# Nanobody design against a putative restriction endonuclease domain

The target, from a putative restriction endonuclease domain-containing protein of a candidate division KSB1 bacterium: MAPDLAIEILSPSASFDKVMEKVEEYLPAGVKIVWLIISSTREVLACKPEGKHSVRDVLTAPELLPGFALPVQDIFAGVEAAPVSQ

The starting nanobody (VHH): EVQLVESGGGLVQPGGSLRLSCAASDYISSFLYMGWYRQAPGKGREFVAAIYSSGSTRYADSVKGRFTISRDNSKNTVYLQMNSLRAEDTAVYYCAALRLEDFTRVYWGQGTQVTVSS

Backbone model:
């Protein structure tokens, strides 16, 4: 069973092309939204069947979690606490 | 794999109180977001309350002032204190969590029933 939401992290060492291949596999499999966390630009790419949208302020997911709102800065506060980013 | 287990549901009279618990199989300090949702029969899933890794909280307008979300990191548990319960609060309550570190998906519990009736 495909999840409603998938989260992928683009670390500095990861291949963008390989991560995007995974994203393009998720959506046809029935995943409603994929969040690609891009640490280098401090943004999230919200990927849906109808398109992709870059988010820098507040993530929402009305298709899955009505009323959900996650400040993007909260995501990266946890990432910046990591000792090494490779 | 992270597991979430809800508990504390039950039958209660209007005006009563319940405290729901969501125990996680891993440290809750590693989650960006833990929240409560509810679903009444024949209706969509509705946001109730959330607590973020920062400690910030959010509430649906329908429960603000009556419900309080909190967490206890030493017990890996998130709580929903529900006061002044009303018939319209009747639903299955679900715990949800988001975790960044293992790029895993939204975790959901199996739900706990809350019934408010006189």
């Amino acid at each position: 069973m495909a999840p409603d939401l998938a989260i992928e992290i683009l670390s500095p060492s990861a291949s963008f092309d390989k991560v995007m291949e995974k994203v393009e596999e998720y959506l046809p499999a029935g995943v409603k939204i994929v969040w690609l966390i891009i640490s280098s630009t401090r943004e999230v790419l919200a990927c849906k069947p109808e398109g992709k949208h870059s988010v820098r302020d507040v993530l929402t997911a009305p298709e899955l979690l009505p009323g959900f709102a996650l400040p993007v800065q909260d995501i990266f506060a946890g990432v910046e606490a990591a000792p090494v980013s490779q | 794999e992270v597991q979430l287990v809800e508990s504390g549901g039950g039958l209660v009279q209007p005006g009563g109180s319940l405290r729901l618990s969501c125990a996680a199989s891993d440290y809750i300090s590693s989650f960006l977001y833990m929240g409560w949702y509810r679903q009444a029969p024949g209706k969509g899933r509705e946001f109730v309350a959330a607590i973020y890794s920062s400690g910030s909280t959010r509430y649906a307008d329908s429960v603000k002032g009556r419900f309080t979300i909190s967490r206890d990191n030493s017990k890996n548990t998130v709580y929903l204190q529900m006061n002044s319960l009303r018939a319209e609060d009747t639903a299955v309550y679900y715990c949800a969590a988001l975790r960044l570190e293992d790029f895993t998906r939204v975790y959901w519990g199996q739900g706990t029933q809350v019934t408010v009736s006189s």

The site is largely hydrophobic. It includes the target's strand residues Leu5, Ile7 and Trp35, a loop from Leu64 to Pro71, and helical Ile75. Numbering is sequential along each chain, not by an antibody scheme.

All structures and binding effects here are computed, and none is measured. Each trial mutates the parent sequence, the best binder so far, which carries on unless replaced. Mutated residues belong to the binder, and the residues they touch belong to the target.

## Trial 1

The mutations are leucine 32 to isoleucine, tyrosine 52 to histidine, leucine 100 to arginine and arginine 105 to lysine. Leu32 touches Ile75, Leu100 touches Ile75 and Val79, and Arg105 touches Pro3. Tyr52 covers Ala69 to Pro71 and hydrogen-bonds to the Ala69 backbone.

The predicted outcome, against the parent sequence, is a loss. No reliable pose emerges. Arg100 may put charge against a hydrophobic patch, and His52 may fall short of the backbone.

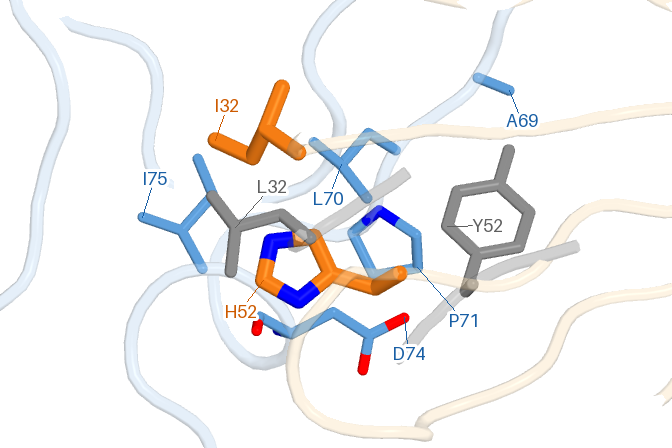
Tyrosine 52 to histidine and leucine 32 to isoleucine near target Ala69 to Pro71 and Ile75, with old side chains gray, new ones orange and target residues blue. Here and below, any dashes link polar atoms that lie close in one sampled model; the text follows the consensus of the predictions, so the two can differ.

## Trial 2

This trial changes arginine 58 to tryptophan and leucine 98 to proline. Arg58 rests on Ala69, and Leu98 on Trp35 and Phe68.

The pair may make the binder less potent, and its placement becomes uncertain. Proline could distort the base of CDR3 while giving up leucine's reach.

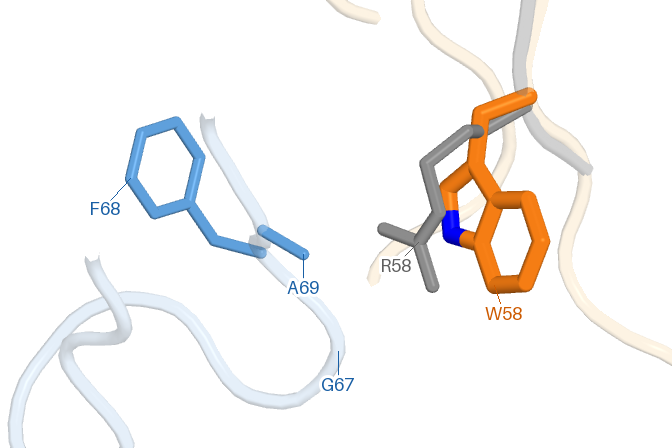
Arginine 58 to tryptophan, overlaid on the parent pose, near target Gly67 to Ala69.

## Trial 3

The mutations are tyrosine 33 to glutamate, serine 53 to glycine, arginine 58 to glycine and leucine 98 to glutamate. Tyr33 and Leu98 share Phe68, Leu98 also meets Trp35, and Arg58 meets Ala69. Ser53 has no stable partner.

Were the binder to take these on, it would be expected to lose binding. The pose is unresolved, plausibly because burying carboxylates against aromatic rings is costly.

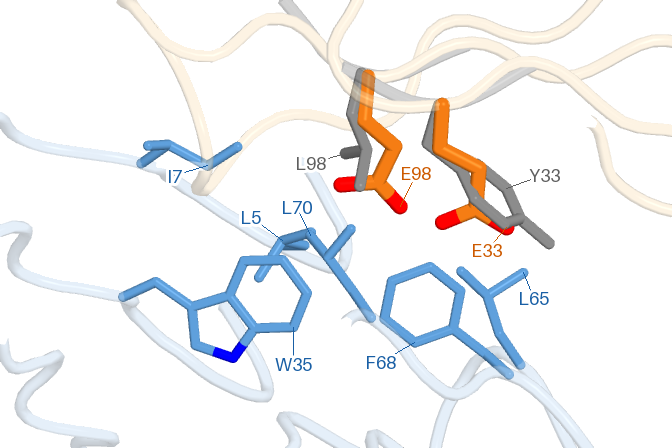
Leucine 98 and tyrosine 33 to glutamate, overlaid on the parent pose, near target Trp35 and Phe68.

## Trial 4

Here the changes are tyrosine 33 to valine, serine 54 to asparagine, leucine 98 to serine and valine 106 to tryptophan. Tyr33 contacts Phe68, Ser54 grazes Asp74, Leu98 contacts Trp35 and Phe68, and Val106 contacts Leu5.

In a word, the prediction is worse. No dependable pose forms. Smaller residues at 33 and 98 probably leave Phe68 poorly covered.

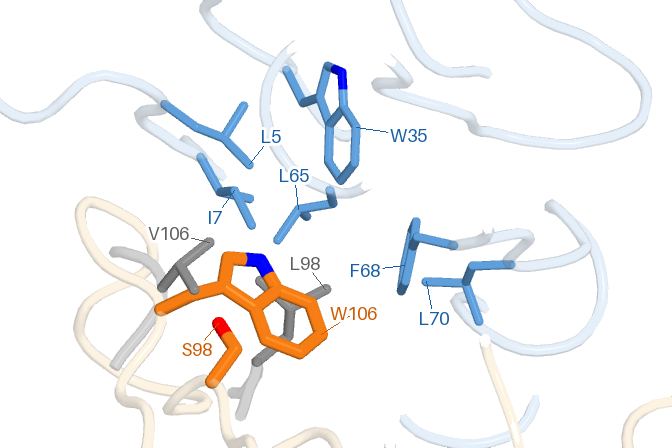
Valine 106 to tryptophan and leucine 98 to serine near target Leu5, Trp35 and Phe68.

## Trial 5

The mutations are serine 29 to aspartate, glutamate 101 to alanine and threonine 104 to glycine. Only Thr104 reaches the target, brushing Ile7.

The computed outcome is a wash, and the parent sequence stays. Ala101 skims Ile7, while Gly104 skims Pro3 and Leu5 to Ile7. Such light contacts seemingly add little.

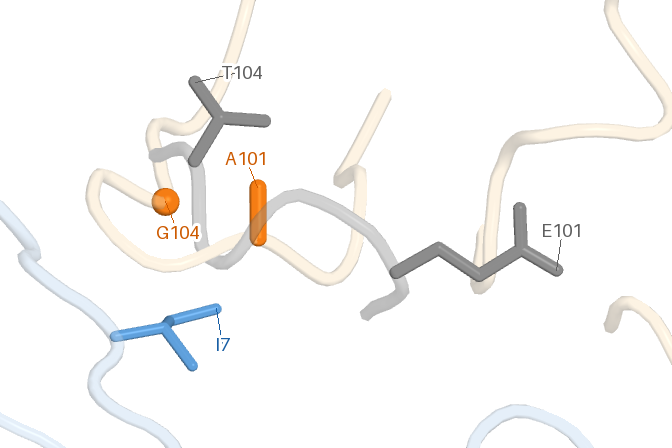
Threonine 104 to glycine and glutamate 101 to alanine near target Ile7.

## Trial 6

This trial changes leucine 32 to glycine, serine 54 to isoleucine, arginine 58 to phenylalanine and arginine 105 to asparagine. The old residues respectively touch Ile75, Asp74 (faintly), Ala69 and Pro3.

The set is predicted to leave the binder less potent, without a trustworthy pose. Removing the Leu32 side chain is one possible cause.

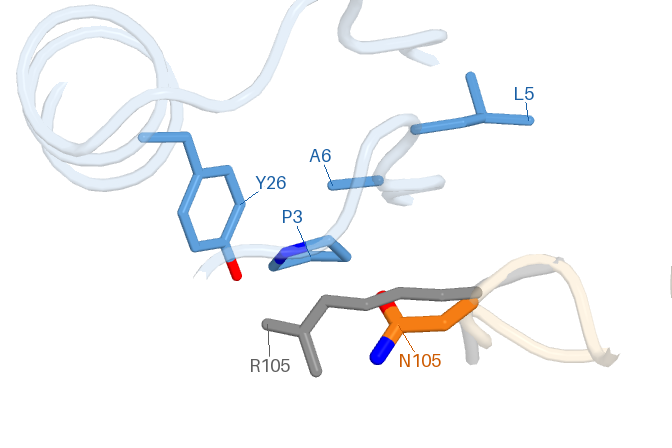
Arginine 105 to asparagine, overlaid on the parent pose, near target Pro3 and Leu5.

## Trial 7

The mutations are serine 53 to tyrosine and leucine 98 to asparagine. Ser53 makes no lasting contact, while Leu98 sits against Trp35 and Phe68.

Adopting them would bring a modelled loss of binding, with no settled pose. Asparagine is near leucine's size, which hints that polarity itself is unwelcome here, though Tyr53 could contribute.

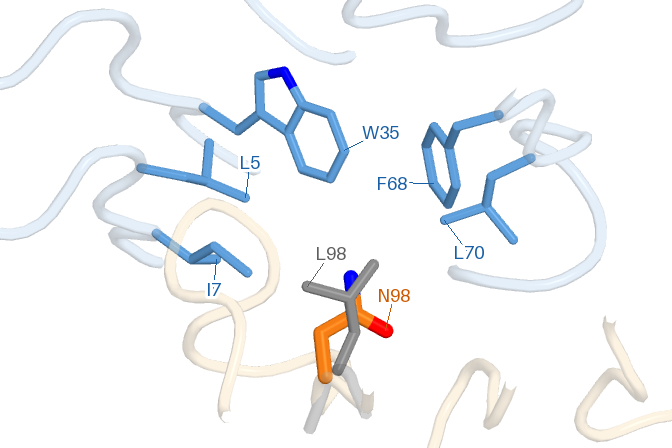
Leucine 98 to asparagine, overlaid on the parent pose, near target Trp35 and Phe68.

## Trial 8

The changes are leucine 98 to arginine, at Trp35 and Phe68, and threonine 104 to tyrosine, at the edge of Ile7.

The prediction comes out worse. Every replacement of Leu98 so far has accompanied an uncertain pose, including this one. That suggests a hydrophobic anchor, although the position never changes alone.

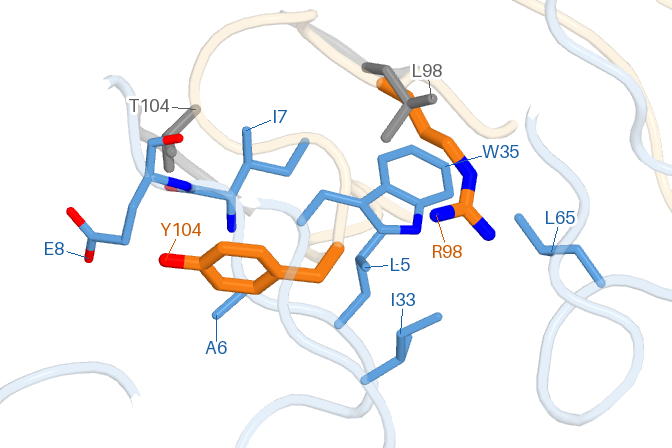
Leucine 98 to arginine and threonine 104 to tyrosine, overlaid on the parent pose, near target Ile7 and Trp35.

## Trial 9

The mutations are phenylalanine 31 to isoleucine, aspartate 102 to serine, phenylalanine 103 to glycine and threonine 104 to glycine. Phe31 and Asp102 lack steady partners. Phe103 grazes Ile7 and Glu8, and Thr104 grazes Ile7.

The predicted outcome is a gain, and this becomes the parent sequence. Both glycines form backbone-to-backbone hydrogen bonds with Ile7, and Ser102 bonds to the Ile9 backbone. Binder Tyr37 and Phe47 pick up target Pro66, while binder Tyr52 leaves Pro71. Small, flexible residues probably let CDR3 lie along the target's strand. Gly104 made no such bond in trial 5, so its neighbours seem to matter.

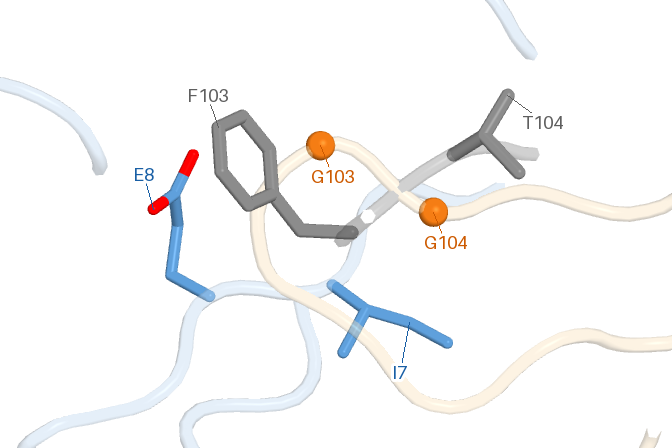
Phenylalanine 103 and threonine 104 to glycine near target Ile7 and Glu8, with the old binder overlaid on the new pose.

## Trial 10

This trial changes serine 29 to aspartate and glutamate 101 to alanine. Ser29 has no steady contact, and Glu101 brushes Ile7 and Ile9.

The pair may make the binder more potent, and it is carried forward. Both positions keep their contact patterns, and binder Leu100 loses target Ile37, so contacts do not explain the gain. These mutations were part of neutral trial 5, so their value may depend on the remodelled CDR3.

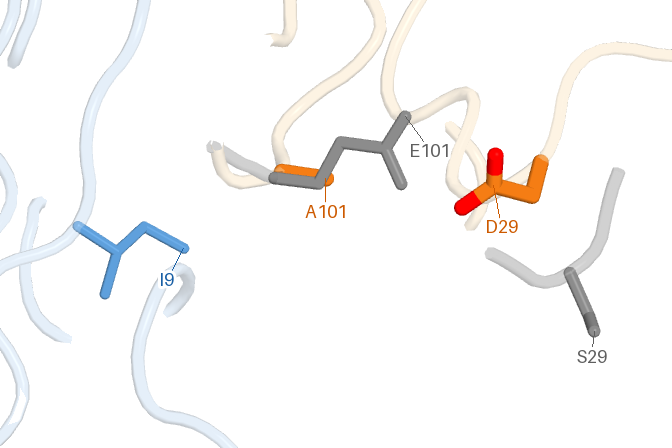
Glutamate 101 to alanine and serine 29 to aspartate, with target Ile9.

## Trial 11

The mutations are arginine 105 to serine and valine 106 to isoleucine. Arg105 lies on Pro3, and Val106 on Leu5 and Leu65.

Taking them on would leave predicted binding about unchanged, so the parent sequence stays. Ser105 trades Pro3 for a hydrogen bond to the Leu5 backbone, and Ile106 adds Leu64. The gains and losses may cancel.

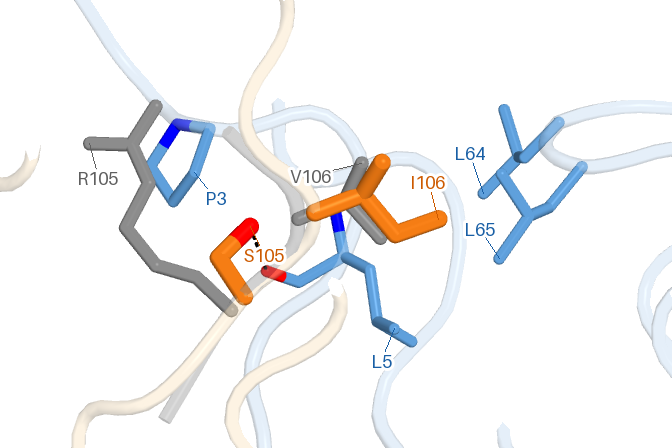
Valine 106 to isoleucine and arginine 105 to serine near target Pro3, Leu5, Leu64 and Leu65.

## Trial 12

The changes are tyrosine 33 to phenylalanine, leucine 98 to isoleucine, alanine 101 to phenylalanine and valine 106 to tryptophan. Tyr33 touches Phe68, Leu98 touches Trp35 and Phe68, Ala101 skims Ile7 and Ile9, and Val106 touches Leu5 and Leu65.

Put briefly, the prediction is much worse. All four keep their partners, and Trp106 also reaches Phe68. However, binder Leu32 slips off Phe68 and binder Leu100 off Ile7, suggesting that extra bulk or altered branching disturbs the fit.

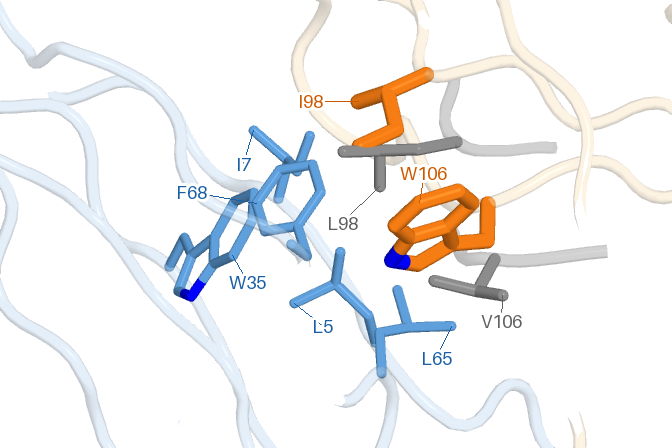
Leucine 98 to isoleucine and valine 106 to tryptophan near target Leu5, Trp35 and Phe68.

## Trial 13

The mutations are serine 53 to arginine and serine 56 to arginine, at CDR2 positions without stable contacts.

The computed outcome is a loss. Arg53 only grazes Gly78, and Arg56 grazes Pro71 and Asp74, while binder Leu32 loses Phe68. Together with Arg58, they may crowd CDR2 with positive charge.

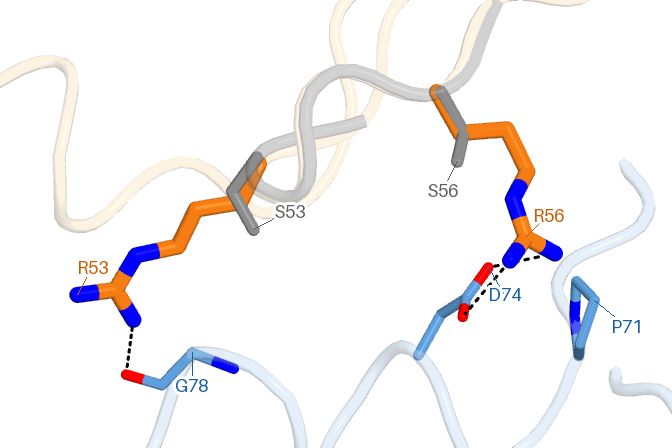
Serines 56 and 53 to arginine near target Pro71, Asp74 and Gly78, with the old binder overlaid on the new pose.

## Trial 14

This trial changes serine 56 to arginine, arginine 58 to aspartate and valine 106 to isoleucine. Ser56 has no steady partner, Arg58 brushes Gly67, and Val106 contacts Leu5 and Leu65.

The set is expected to make the binder more potent, and it becomes the parent sequence. Arg56 hydrogen-bonds to the Ala69 backbone, Asp58 makes no stable contact, and Ile106 keeps valine's partners. Binder Tyr33 gains Leu65, and binder Tyr52 gains Leu70. Arg56 made no such bond in trial 13, so a nearby negative charge may help position it.

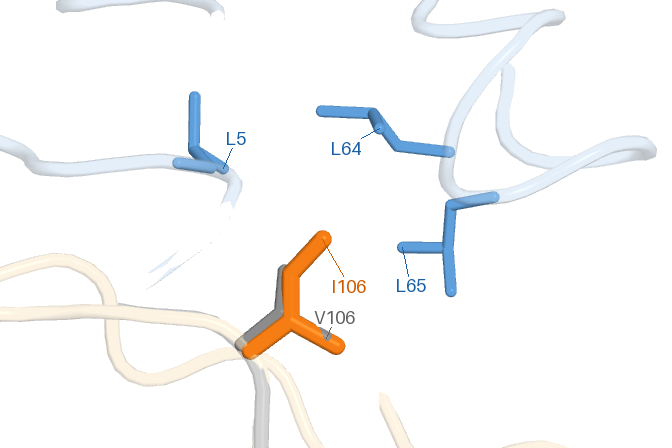
Valine 106 to isoleucine near target Leu5, Leu64 and Leu65.

## Trial 15

The mutations are leucine 32 to asparagine and tyrosine 33 to arginine. Leu32 covers Phe68 and Leu70, and Tyr33 covers Leu65 and Phe68.

With these, the binder would suffer a large predicted loss. Asn32 disengages, and Arg33 keeps only Phe68. Polar groups probably cover this hydrophobic loop poorly.

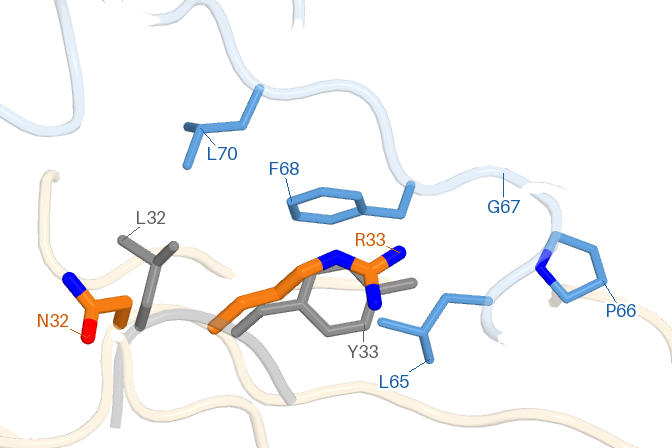
Tyrosine 33 to arginine and leucine 32 to asparagine near target Leu65, Phe68 and Leu70.

## Trial 16

The changes are isoleucine 28 to threonine, alanine 101 to glutamate, glycine 104 to serine and isoleucine 106 to valine. Ile28 has no lasting contact, Ala101 skims Ile7 and Ile9, Gly104 bonds to the Ile7 backbone, and Ile106 touches Leu5 and Leu65.

In short, the prediction is far worse. All these contacts survive, leaving the cause unclear. Serine may strain a backbone shape that suits glycine, and two earlier changes are also undone.

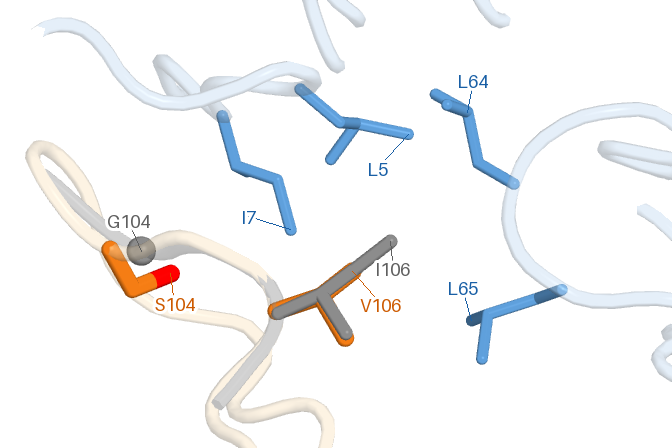
Isoleucine 106 to valine and glycine 104 to serine near target Leu5, Ile7 and Leu65.

## Trial 17

The mutations are arginine 56 to methionine and serine 102 to aspartate. The old residues hydrogen-bond to the backbones of Ala69 and Ile9, respectively.

The modelled outcome is a large loss. Both bonds vanish, as does the one from binder Gly104 to Ile7. Met56 rests on Pro71 instead, and Asp102 has no steady partner. Neither side chain readily donates a hydrogen bond, and target Glu8 may repel the aspartate.

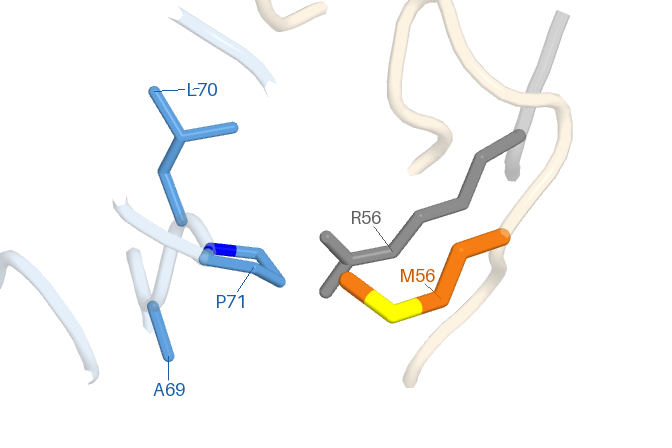
Arginine 56 to methionine near target Ala69 to Pro71.

## Trial 18

This trial changes leucine 32 to phenylalanine, leucine 100 to isoleucine, serine 102 to threonine and glycine 104 to glutamate. Leu32 touches Phe68 and Leu70, and Leu100 touches Ile7 and Ile75. Ser102 and Gly104 bond to the backbones of Ile9 and Ile7.

The set is predicted to make the binder much less potent. Phe32 abandons its partners for Ile75, Ile100 adds target Ile37, and the hydrogen bonds persist. Lost loop packing or strain at 104 could be responsible.

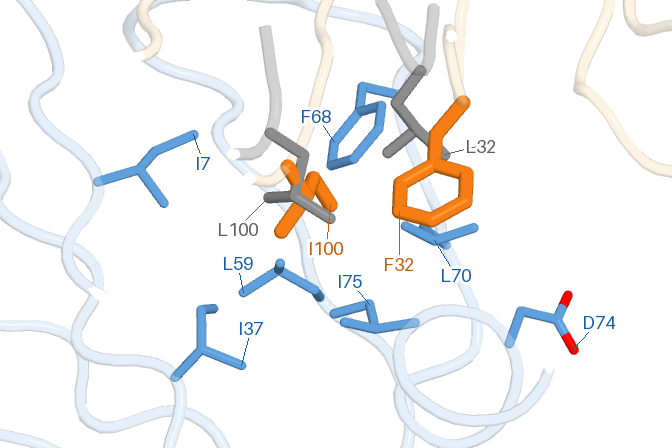
Leucine 100 to isoleucine and leucine 32 to phenylalanine near target Ile7, Phe68, Leu70 and Ile75.

## Trial 19

The mutations are arginine 56 to serine, serine 102 to threonine and glycine 104 to serine. The old residues bond to the backbones of Ala69, Ile9 and Ile7, in that order.

Adopting them would bring a large computed loss. Ser56 loses its bond, probably being too short, while the other two remain. Each replacement of Gly104 accompanies a steep drop despite keeping its bond, hinting that backbone freedom matters, though none is tested alone.

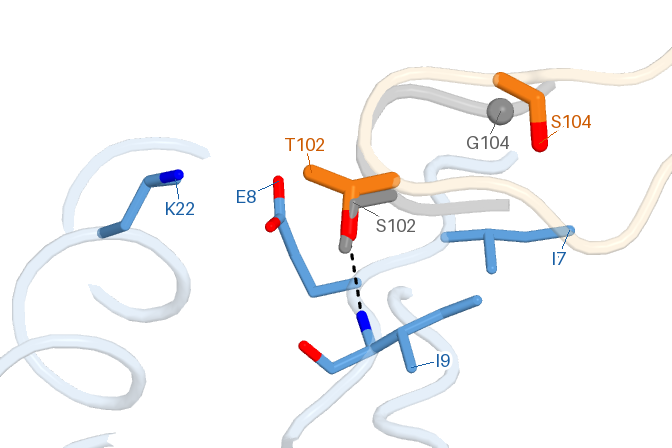
Serine 102 to threonine and glycine 104 to serine near target Ile7 to Ile9.

## The resulting design

The best design combines the mutations of trials 9, 10 and 14. It has a confidently modelled interface and is predicted to bind far better than the start.

Its sequence: EVQLVESGGGLVQPGGSLRLSCAASDYIDSILYMGWYRQAPGKGREFVAAIYSSGRTDYADSVKGRFTISRDNSKNTVYLQMNSLRAEDTAVYYCAALRLASGGRIYWGQGTQVTVSS

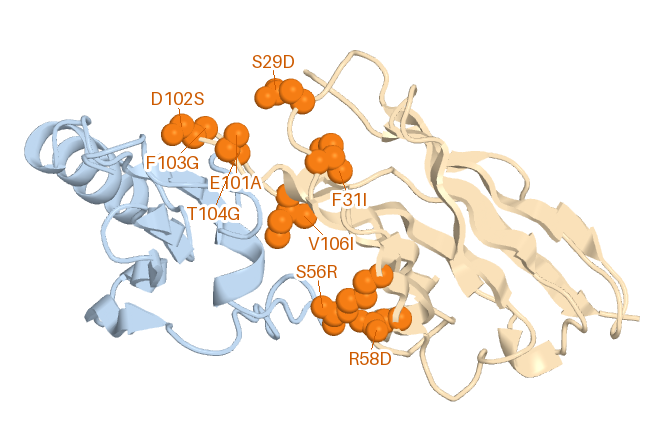
The final complex, with the target pale blue, the binder pale orange and side chains that differ from the start as orange spheres.

## What this target wants

The predictions favor close-fitting hydrophobic cover from the binder. Leu32, Tyr33, Tyr52 and Leu98 gather around target Phe68, with Leu98 also on Trp35. Binder Leu100 spans Ile7 and Ile75, and binder Ile106 spans Leu5 and Leu65. Framework Tyr37, Phe47 and Trp108, never varied, cover target Leu65 to Gly67.

They also favor hydrogen bonds to the target's backbone. Binder Ser102, Gly103 and Gly104 form a small, flexible stretch along target Ile7 to Ile9, while binder Tyr52 and Arg56 hold Ala69, perhaps helped by Asp58.

The predictions disfavor polar or charged residues at binder positions 32, 33, 98 and 100, bulky rings at 32 or 106, aspartate at 102 and replacing Gly104. Because the mutations always come in groups, each single-position preference remains an inference.